# Mutating a nanobody against the C-type isolectin Sp-CL4-like

The target is the C-type isolectin Sp-CL4-like from Nerophis lumbriciformis.

Target sequence: MPSAVTTILLMGALMVAPAYSWTHEEVAAFCANIELHSCDAGEYRLNGDSCVKFLPSQMTFQEAQEGCQLVDGAVVELASLDEHKKLVCIAFAAVPFRFHYWMGAKRGPDAFEWIRRGKPLKTIPWREGQPDNFNGNEDCVWINSGSWGPVNDGPCSEFSSVACQIPKS

Starting nanobody, numbered sequentially along the chain: EVQLVESGGGLVQPGGSLRLSCAASGYTVSDYPNGWYRQAPGKGREFVAAIFSDGDTFYADSVKGRFTISRDNSKNTVYLQMNSLRAEDTAVYYCAAFIDDKHSRTYWGQGTQVTVSS

Predicted structure:
């Protein structure tokens, strides 16, 4: 019988674990309890001020910025863990297989920063061992589709999907 | 090092068939999701089909019922069987691997051209 400490650590580890690094089944189970609300066609409510739309192409970060501008939005920025969890479930509903999505953040002098908000990227969990600046050229950030939630740094020239955040009332 | 090499592209008449192959090295194809994407001139690189490690498959609406993704684990190879080809299927087709390792990156092949003459 595991000790009480062991039991608490296992439950705590599930709460803290690269939780953000879920299996497909774990994400499906979590998202079954999250109510998603549509906005305009192809868009989901992220918060009181915005909706999210996934663009159908794989793009570099620059192409993602341009593509989001064409739909009157910008690459998504997340203000809280709650928004992060909601975005995971929107992605799971809208794009039912695993690949990466650009975040609206870039490497700053001291930390990665949200481009529009100008604040450090600290409300969203990094994947274990990240950011690692692999090959010295990873100045952009994406949600890691294989882990369903934590972020990773990556080359801005890589191809990835994108969630566009569109202002709404 | 992860490498993906596509083959099997070519010129085909409308209604024809092609089978694309993606030979993978540096990982085991059954351990991670693999997919096919395509890029026509003047367009973005769009999703075509994916196969997950558990064998589940997904398709873009434009190819459902015509294209089939599969894999052969003994050859470490992913396939795209393309039937009932149309002019709008003309594109460069790319194999992709979505590898959830330390770097959590998408890996791409160099692409293979498919041309459906109308």
């Amino acid at each position: 019988m595991p000790s009480a400490v062991t039991t608490i650590l296992l439950m705590g580890a599930l709460m803290v674990a690269p939780a953000y690094s879920w299996t497909h089944e774990e994400v499906a189970a979590f998202c079954a309890n999250i109510e998603l609300h549509s906005c305009d066609a192809g868009e989901y409510r992220l918060n009181g001020d915005s909706c999210v739309k996934f663009l159908p192409s794989q793009m570099t970060f620059q192409e993602a910025q341009e593509g989001c501008q064409l739909v009157d939005g910008a690459v998504v920025e997340l203000a809280s863990l709650d928004e992060h969890k909601k975005l995971v479930c929107i992605a799971f509903a809208a794009v039912p297989f695993r690949f990466h999505y650009w975040m609206g953040a870039k490497r700053g002098p001291d930390a990665f920063e949200w481009i529009r908000r100008g604040k450090p990227l600290k409300t969203i969990p990094w994947r274990e061992g990240q950011p690692d600046n692999f090959n010295g050229n990873e100045d952009c950030v994406w949600i890691n589709s294989g882990s369903w939630g934590p972020v990773n740094d990556g080359p801005c020239s890589e191809f990835s999907s994108v969630a566009c955040q569109i202002p709404k009332s | 090092e992860v490498q993906l090499v596509e083959s099997g592209g070519g010129l085909v008449q409308p209604g024809g068939s092609l089978r694309l192959s993606c030979a993978a090295s540096g990982y085991t194809v059954s351990d991670y999701p693999n997919g096919w994407y395509r890029q026509a001139p003047g367009k973005g690189r769009e999703f075509v089909a994916a196969i997950f490690s558990d064998g589940d498959t997904f398709y873009a609406d434009s190819v459902k019922g015509r294209f089939t993704i599969s894999r052969d684990n003994s050859k470490n190879t992913v396939y795209l069987q393309m039937n009932s080809l149309r002019a709008e299927d003309t594109a460069v087709y790319y194999c992709a691997a979505f590898i959830d390792d330390k770097h959590s990156r998408t890996y791409w092949g160099q692409g293979t051209q498919v041309t459906v003459s109308s």

All structures and binding effects described here come from computation, not from experiment.

## Design 1: T106R

Binder T106, in CDR3, only grazes target H100 and E158. Replacing it with arginine is predicted to impair binding, so the starting design stays. The variant has no reliably modelled pose, which leaves the cause unclear.

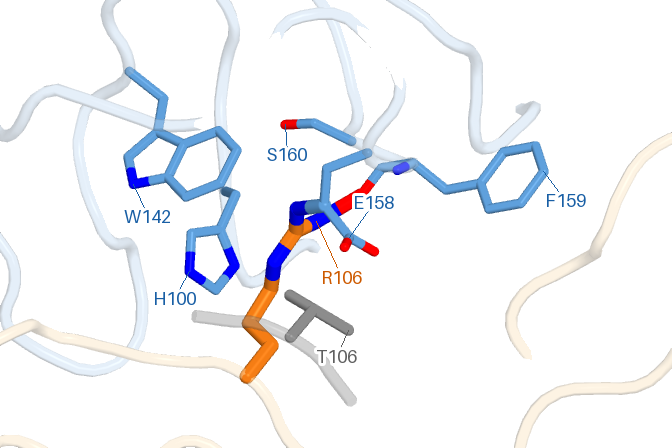
T106R near target H100, E158 and F159, with the old side chain in gray, the new one in orange and target residues in blue. These views use one predicted model apiece and draw its polar contacts as dashes; the discussion ignores those that don't recur across predictions.

## Design 2: D56F

Binder D56, in CDR2, has no consistent contact with the target. With phenylalanine here, predicted affinity rises, and D56F is carried forward.

The new ring lies against target H24, on a helix. Binder F52 and D54 also pick up target T23, and binder F47 reaches target P96. An aromatic side chain probably buries surface that the short, charged aspartate left unused.

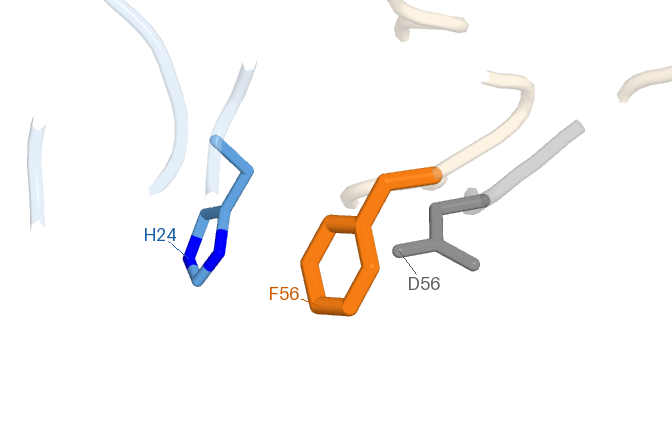
D56F beside target H24.

## Design 3: F58L, F98I and S104D

Binder F58, in CDR2, rests on target H24, P96 and F97. In CDR3, F98 contacts target F97 and F99, while S104 hydrogen-bonds to target R127, N144 and N152. The triple mutant ranks worse than the best design so far and is dropped.

L58 retains only target P96, and I98 only F99. D104 forms a salt bridge with target R127 and a hydrogen bond to N144, but binder D100 loses its own bond to N144. Reduced packing around target F97 may outweigh the new charge pair, though the mutations cannot be judged separately.

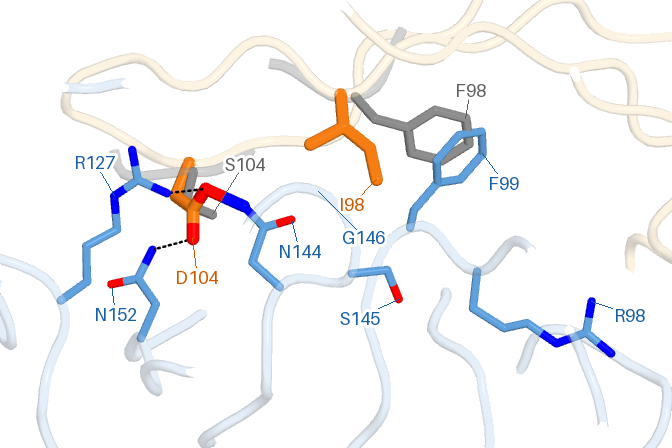
S104D and F98I with target F99, R127, N144 and N152.

## Design 4: S53W, F98D and S104G

Binder S53, in CDR2, just brushes target T23. F98 sits against target F97 and F99, and S104 has its hydrogen bonds to target R127, N144 and N152. Together these mutations are predicted to improve binding greatly, and all three are kept.

The nanobody shifts on the target. W53 meets target S21 and G146, and D98 hydrogen-bonds to N144 and S145 while still touching F99. G104 makes little contact. Binder P33 and Y37 gain target F99, and binder D54 bonds to the backbone of target H24. Glycine may give CDR3 room to settle with aspartate facing the polar loop, but this design does not separate their contributions from the tryptophan's.

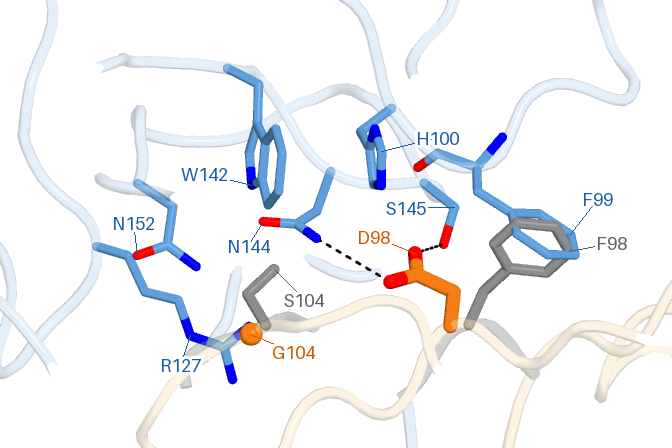
S104G and F98D with target F99, W142, N144, S145 and N152.

## Design 5: W53V, F58K and D100Q

Binder W53 contacts target S21 and G146, F58 covers target H24, P96 and F97, and D100 in CDR3 forms a salt bridge with target R127. Predicted affinity falls sharply with these replacements, and design 4 stands.

V53 touches target T23 instead. K58 bonds to the backbone of target P96 but leaves H24 and F97. Q100 hydrogen-bonds to target R127 and N144 and reaches A19, Y20 and S21. These polar contacts apparently cannot make up for losing aromatic packing and a salt bridge at once.

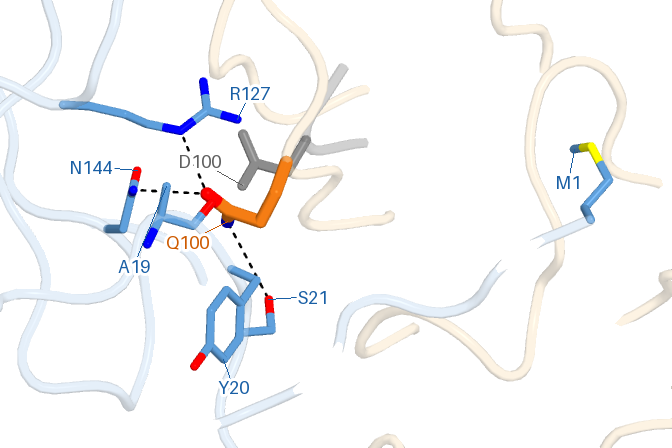
D100Q with target A19, Y20, S21, R127 and N144.

## Design 6: F56Y

Binder F56 now lies along target H24 and E25. Tyrosine leaves predicted binding essentially unchanged, so phenylalanine stays.

Y56 touches the same residues, and binder G104 gains a backbone hydrogen bond to target W142. The ring seems to be what matters, with the hydroxyl tolerated but adding little.

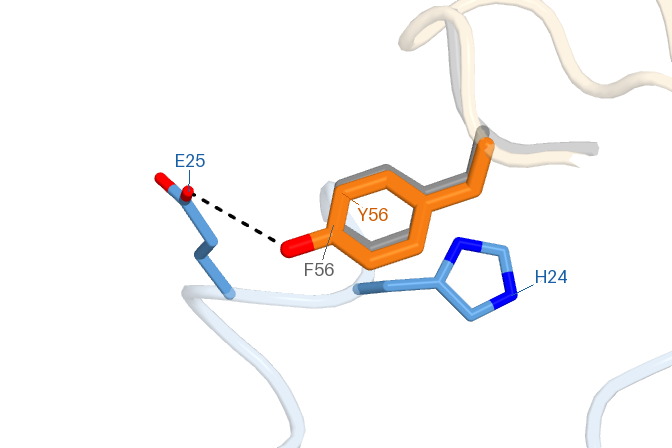
F56Y beside target H24 and E25.

## Design 7: F58N and A97S

Binder F58 spans target H24, P96 and F97, while A97 in CDR3 makes only slight contact with target F99. The pair of mutations is expected to hurt binding and is not kept.

N58 touches only target P96, and S97 remains marginal. Binder H103 and G104 gain backbone bonds to target N152, but binder D98 loses its bond to S145. A small polar residue at 58 is plausibly a poor match for this hydrophobic patch, although A97S may contribute.

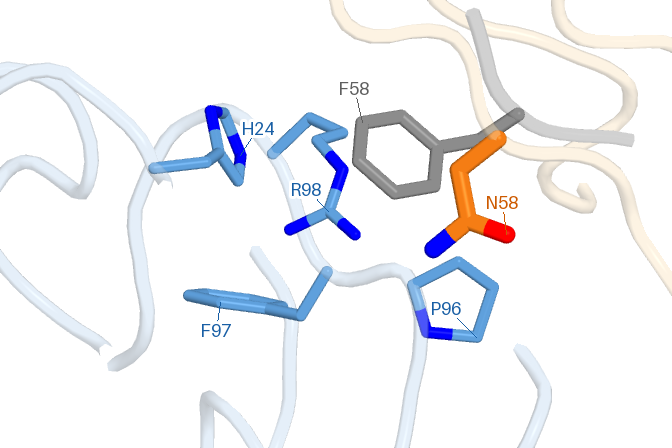
F58N with target H24, P96 and F97.

## Design 8: R105I

Binder R105, in CDR3, leans against target F134. Isoleucine is computed to be unfavorable, and arginine remains.

I105 still contacts target F134, and binder G104 gains a backbone bond to target W142, so the contacts do not explain the decline. One possibility is that a positive charge suits the neighborhood of target E138.

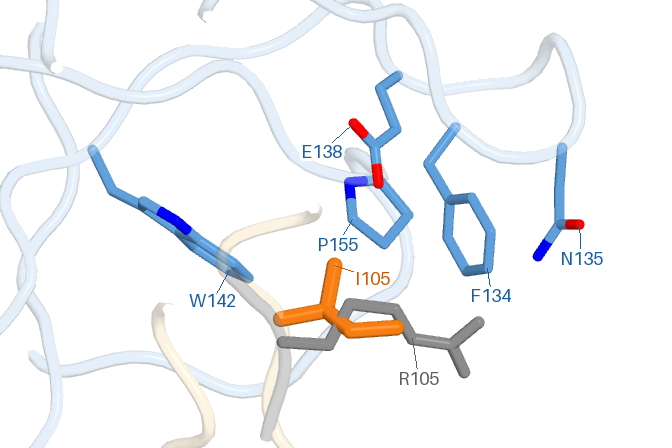
R105I with target F134, N135, E138 and W142.

## Design 9: G35I

Binder G35, in CDR1, lies at the edge of contact with target F99. The isoleucine variant ranks far worse and is discarded.

No dependable pose emerges. A branched side chain may crowd the space that target F99 occupies or disturb the nanobody's own packing.

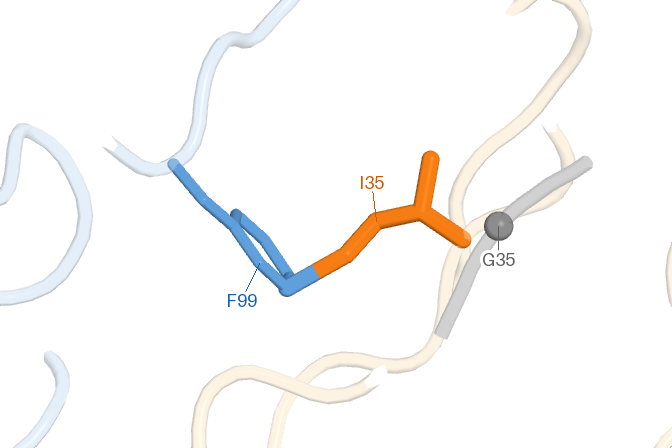
G35I near target F99.

## Design 10: D98I and G104H

Binder D98 touches target F99 and hydrogen-bonds to N144 and S145. G104 sits loosely beside target W142, N144 and N152. This pair is predicted to impair binding severely, leaving design 4 as the best design so far.

The placement of the variant is too uncertain to read contacts from. Isoleucine cannot make the aspartate's side-chain hydrogen bonds, and histidine adds bulk where there may be little room. Either could be responsible.

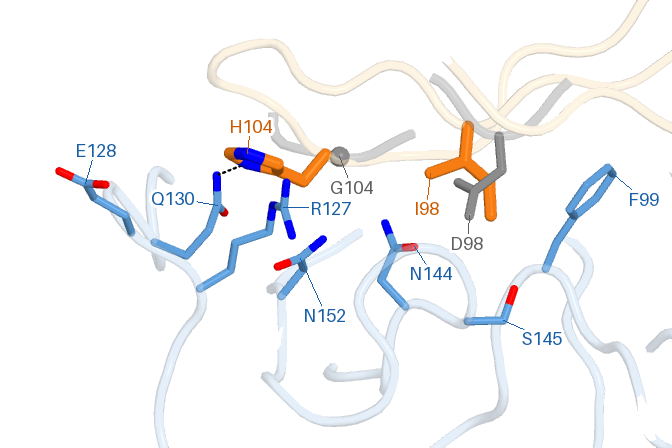
D98I and G104H with target F99, R127, N144, S145 and N152.

## Design 11: F56G, F58P and D100Y

Binder F56 contacts target H24 and E25, F58 contacts target H24, P96 and F97, and D100 pairs with target R127. The combination is computed to be strongly unfavorable and is set aside.

G56 has no lasting contact, P58 keeps only target F97, and binder D54 loses a hydrogen bond to target H24. Y100 touches target A19 and R127 and bonds to the latter through its backbone, but the salt bridge is gone. Weakening both the CDR2 and CDR3 contacts likely accounts for the size of the drop.

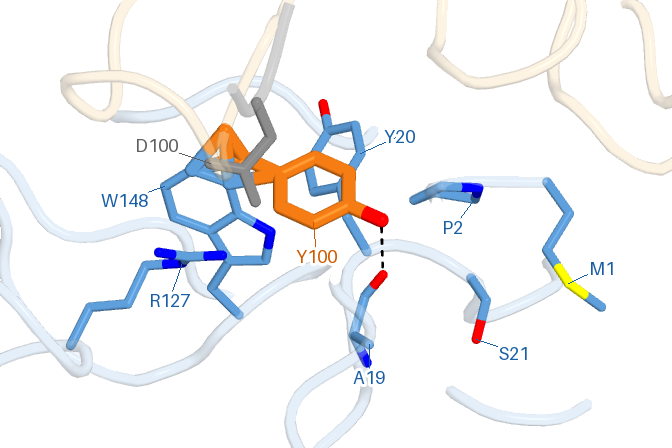
D100Y with target A19, Y20 and R127.

## Design 12: F58I and T106R

Binder F58 still rests on target H24, P96 and F97. In the current pose, T106 touches target F99 and hydrogen-bonds to H100. These mutations are expected to help binding, and both are carried forward.

I58 nestles against target F97 and F99. R106 hydrogen-bonds to target Q58 and the backbone of F159, and lies along H100 and E158. Target F99 changes partners, leaving binder P33 and Y37 for F47 and A50.

T106R alone ranked worse in design 1, so its effect appears to depend on context, perhaps the shifted pose or the accompanying isoleucine. Position 58 evidently does not require a ring, but neither mutation can take sole credit.

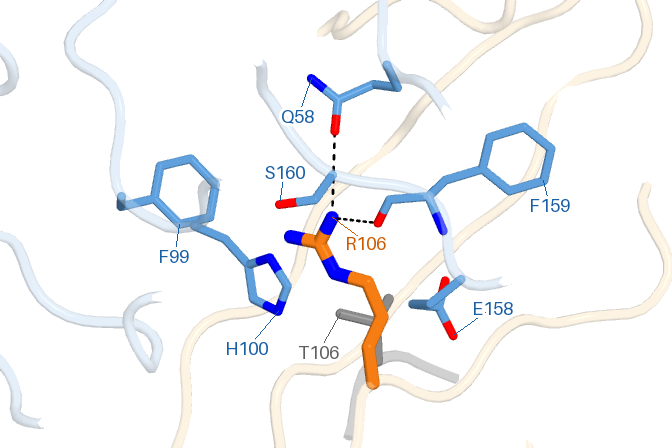
T106R with target Q58, H100, E158 and F159.

## Design 13: F52W and Y59R

In CDR2, binder F52 sits among target H24, F97 and F99, while Y59 only skims target P96. The double mutant ranks worse than design 12 and is not retained.

W52 keeps only target F99, and R59 finds no stable partner. Binder R105 gains target P155, but binder G104 loses its backbone bond to target N152. The larger indole may fit this cluster less well than a phenyl ring, though Y59R could share the blame.

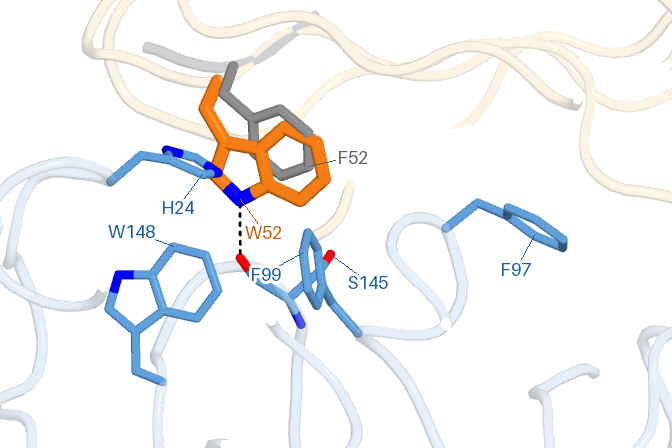
F52W with target H24, F97 and F99.

## Design 14: D31E, A50G and D100I

Binder D31, in CDR1, has no persistent target contact. A50, in CDR2, touches target F99, and D100 contacts target Y20 and forms a salt bridge with R127. Predicted affinity falls with the three mutations, so none is kept.

E31 also stays out of contact, and G50 gives up target F99 for a faint touch on F97. I100 preserves the contact with target Y20 and the backbone bond to R127, but not the charge pair. Losing that pair and the alanine's packing are both plausible causes.

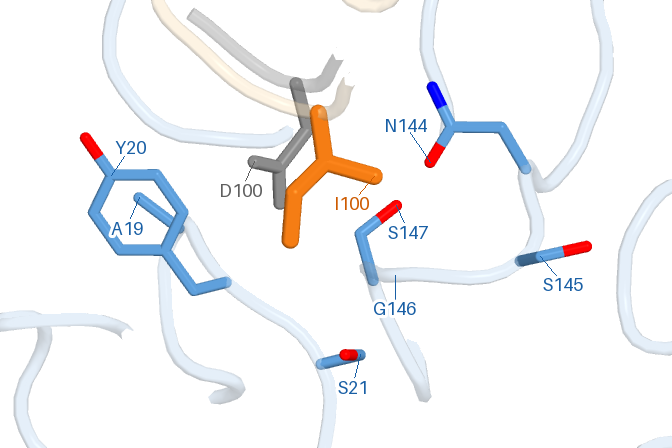
D100I with target Y20, S21, N144 and S145.

## Design 15: D100N

Binder D100 lies against target Y20 and holds R127 through both a backbone hydrogen bond and a salt bridge. Asparagine is predicted to impair binding, and aspartate stays.

N100 keeps the backbone bond and adds a bond to the backbone of target S145. The salt bridge and Y20 contact disappear, and binder F52 loses target F97. Because the two side chains are nearly the same size, this single mutation points to the value of the negative charge. That agrees with the glutamine, tyrosine and isoleucine variants.

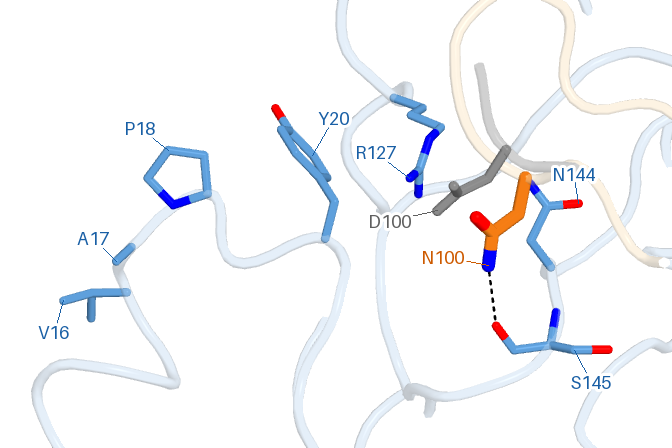
D100N with target Y20, R127, N144 and S145.

## Design 16: D101W and H103S

In CDR3, binder D101 is only loosely in touch with target R127. H103 hydrogen-bonds to target D132 and rests on F134. The mutations are expected to hurt binding badly and are rejected.

The variant cannot be placed on the target with confidence. Serine may be too short to replace the histidine's contacts, and tryptophan may disrupt the loop, but their effects are not separated.

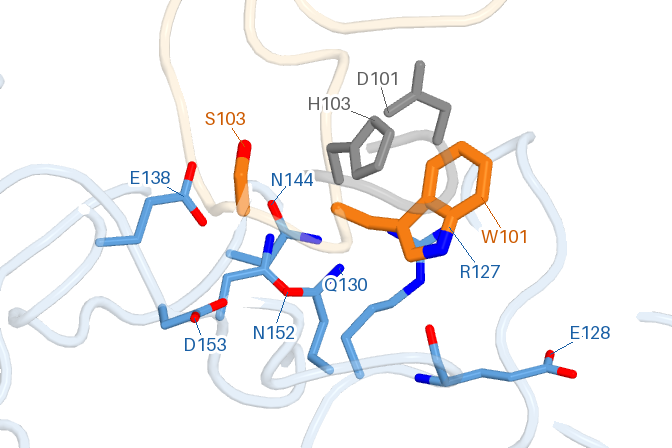
D101W and H103S, overlaid on the earlier design's pose, with target R127, Q130, E138 and N152.

## Design 17: W53S

Binder W53 now lies against target Y20 and W22. Restoring the original serine is computed to be unfavorable, so tryptophan remains.

S53 only grazes target S21, W22 and T23. Nearby contacts rearrange as well, with binder F56 losing target F97 and binder F47 losing F99. This isolated reversal suggests that the large ring contributes by covering the aromatic loop and perhaps by steadying CDR2.

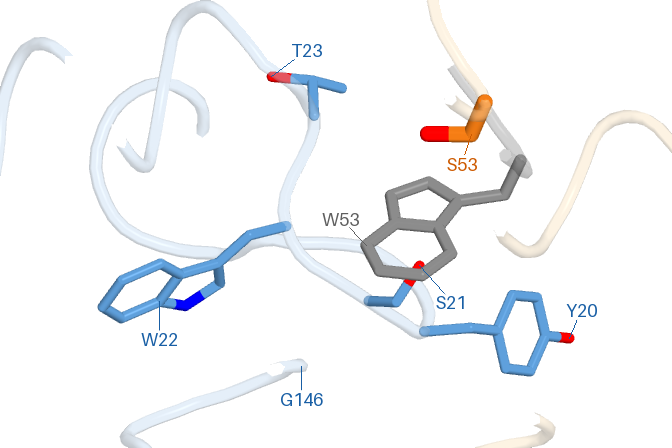
W53S with target Y20, S21, W22 and T23.

## The final design

Design 12 is the best overall, carrying S53W, D56F, F58I, F98D, S104G and T106R. It ranks far better than the starting nanobody, and its interface is predicted with confidence.

Final sequence: EVQLVESGGGLVQPGGSLRLSCAASGYTVSDYPNGWYRQAPGKGREFVAAIFWDGFTIYADSVKGRFTISRDNSKNTVYLQMNSLRAEDTAVYYCAADIDDKHGRRYWGQGTQVTVSS

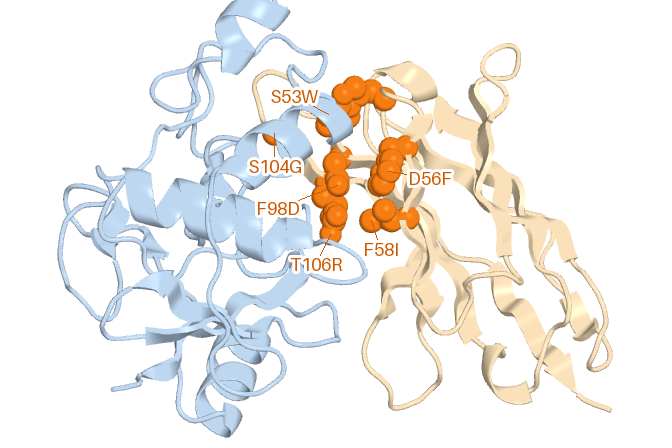
The final complex, with the target in pale blue, the binder in pale orange and the side chains that differ from the start as orange spheres.

## What this target wants from a binder

The predictions favor a hydrophobic face against target P96, F97 and F99, supplied by binder F47, A50, F52 and I58. Next to it, they favor tryptophan at 53 against target Y20 and W22, and phenylalanine or tyrosine at 56 against target H24. Binder D54 adds hydrogen bonds to H24.

In CDR3, the predictions favor more polar chemistry. Single mutations support aspartate at 100, paired with target R127, and arginine at 105, which in the final model contacts target F134 and forms a salt bridge with E138. Evidence from combined mutations supports D98 by target S145, H103 by D132 and F134, and a glycine at 104, whose backbone bonds to N152. Arginine at 106 reaches target Q58, E158 and F159, but is favored only alongside the other retained mutations. Framework residues Y37, R45 and W108 hold that same edge of the target.

The predictions argue against neutralizing binder positions 100 or 105, shrinking 53, or replacing G35 with a bulky residue. With less certainty, since other mutations came along, they also disfavor polar residues at 58, tryptophan at 52 or 101, and a large side chain at 104.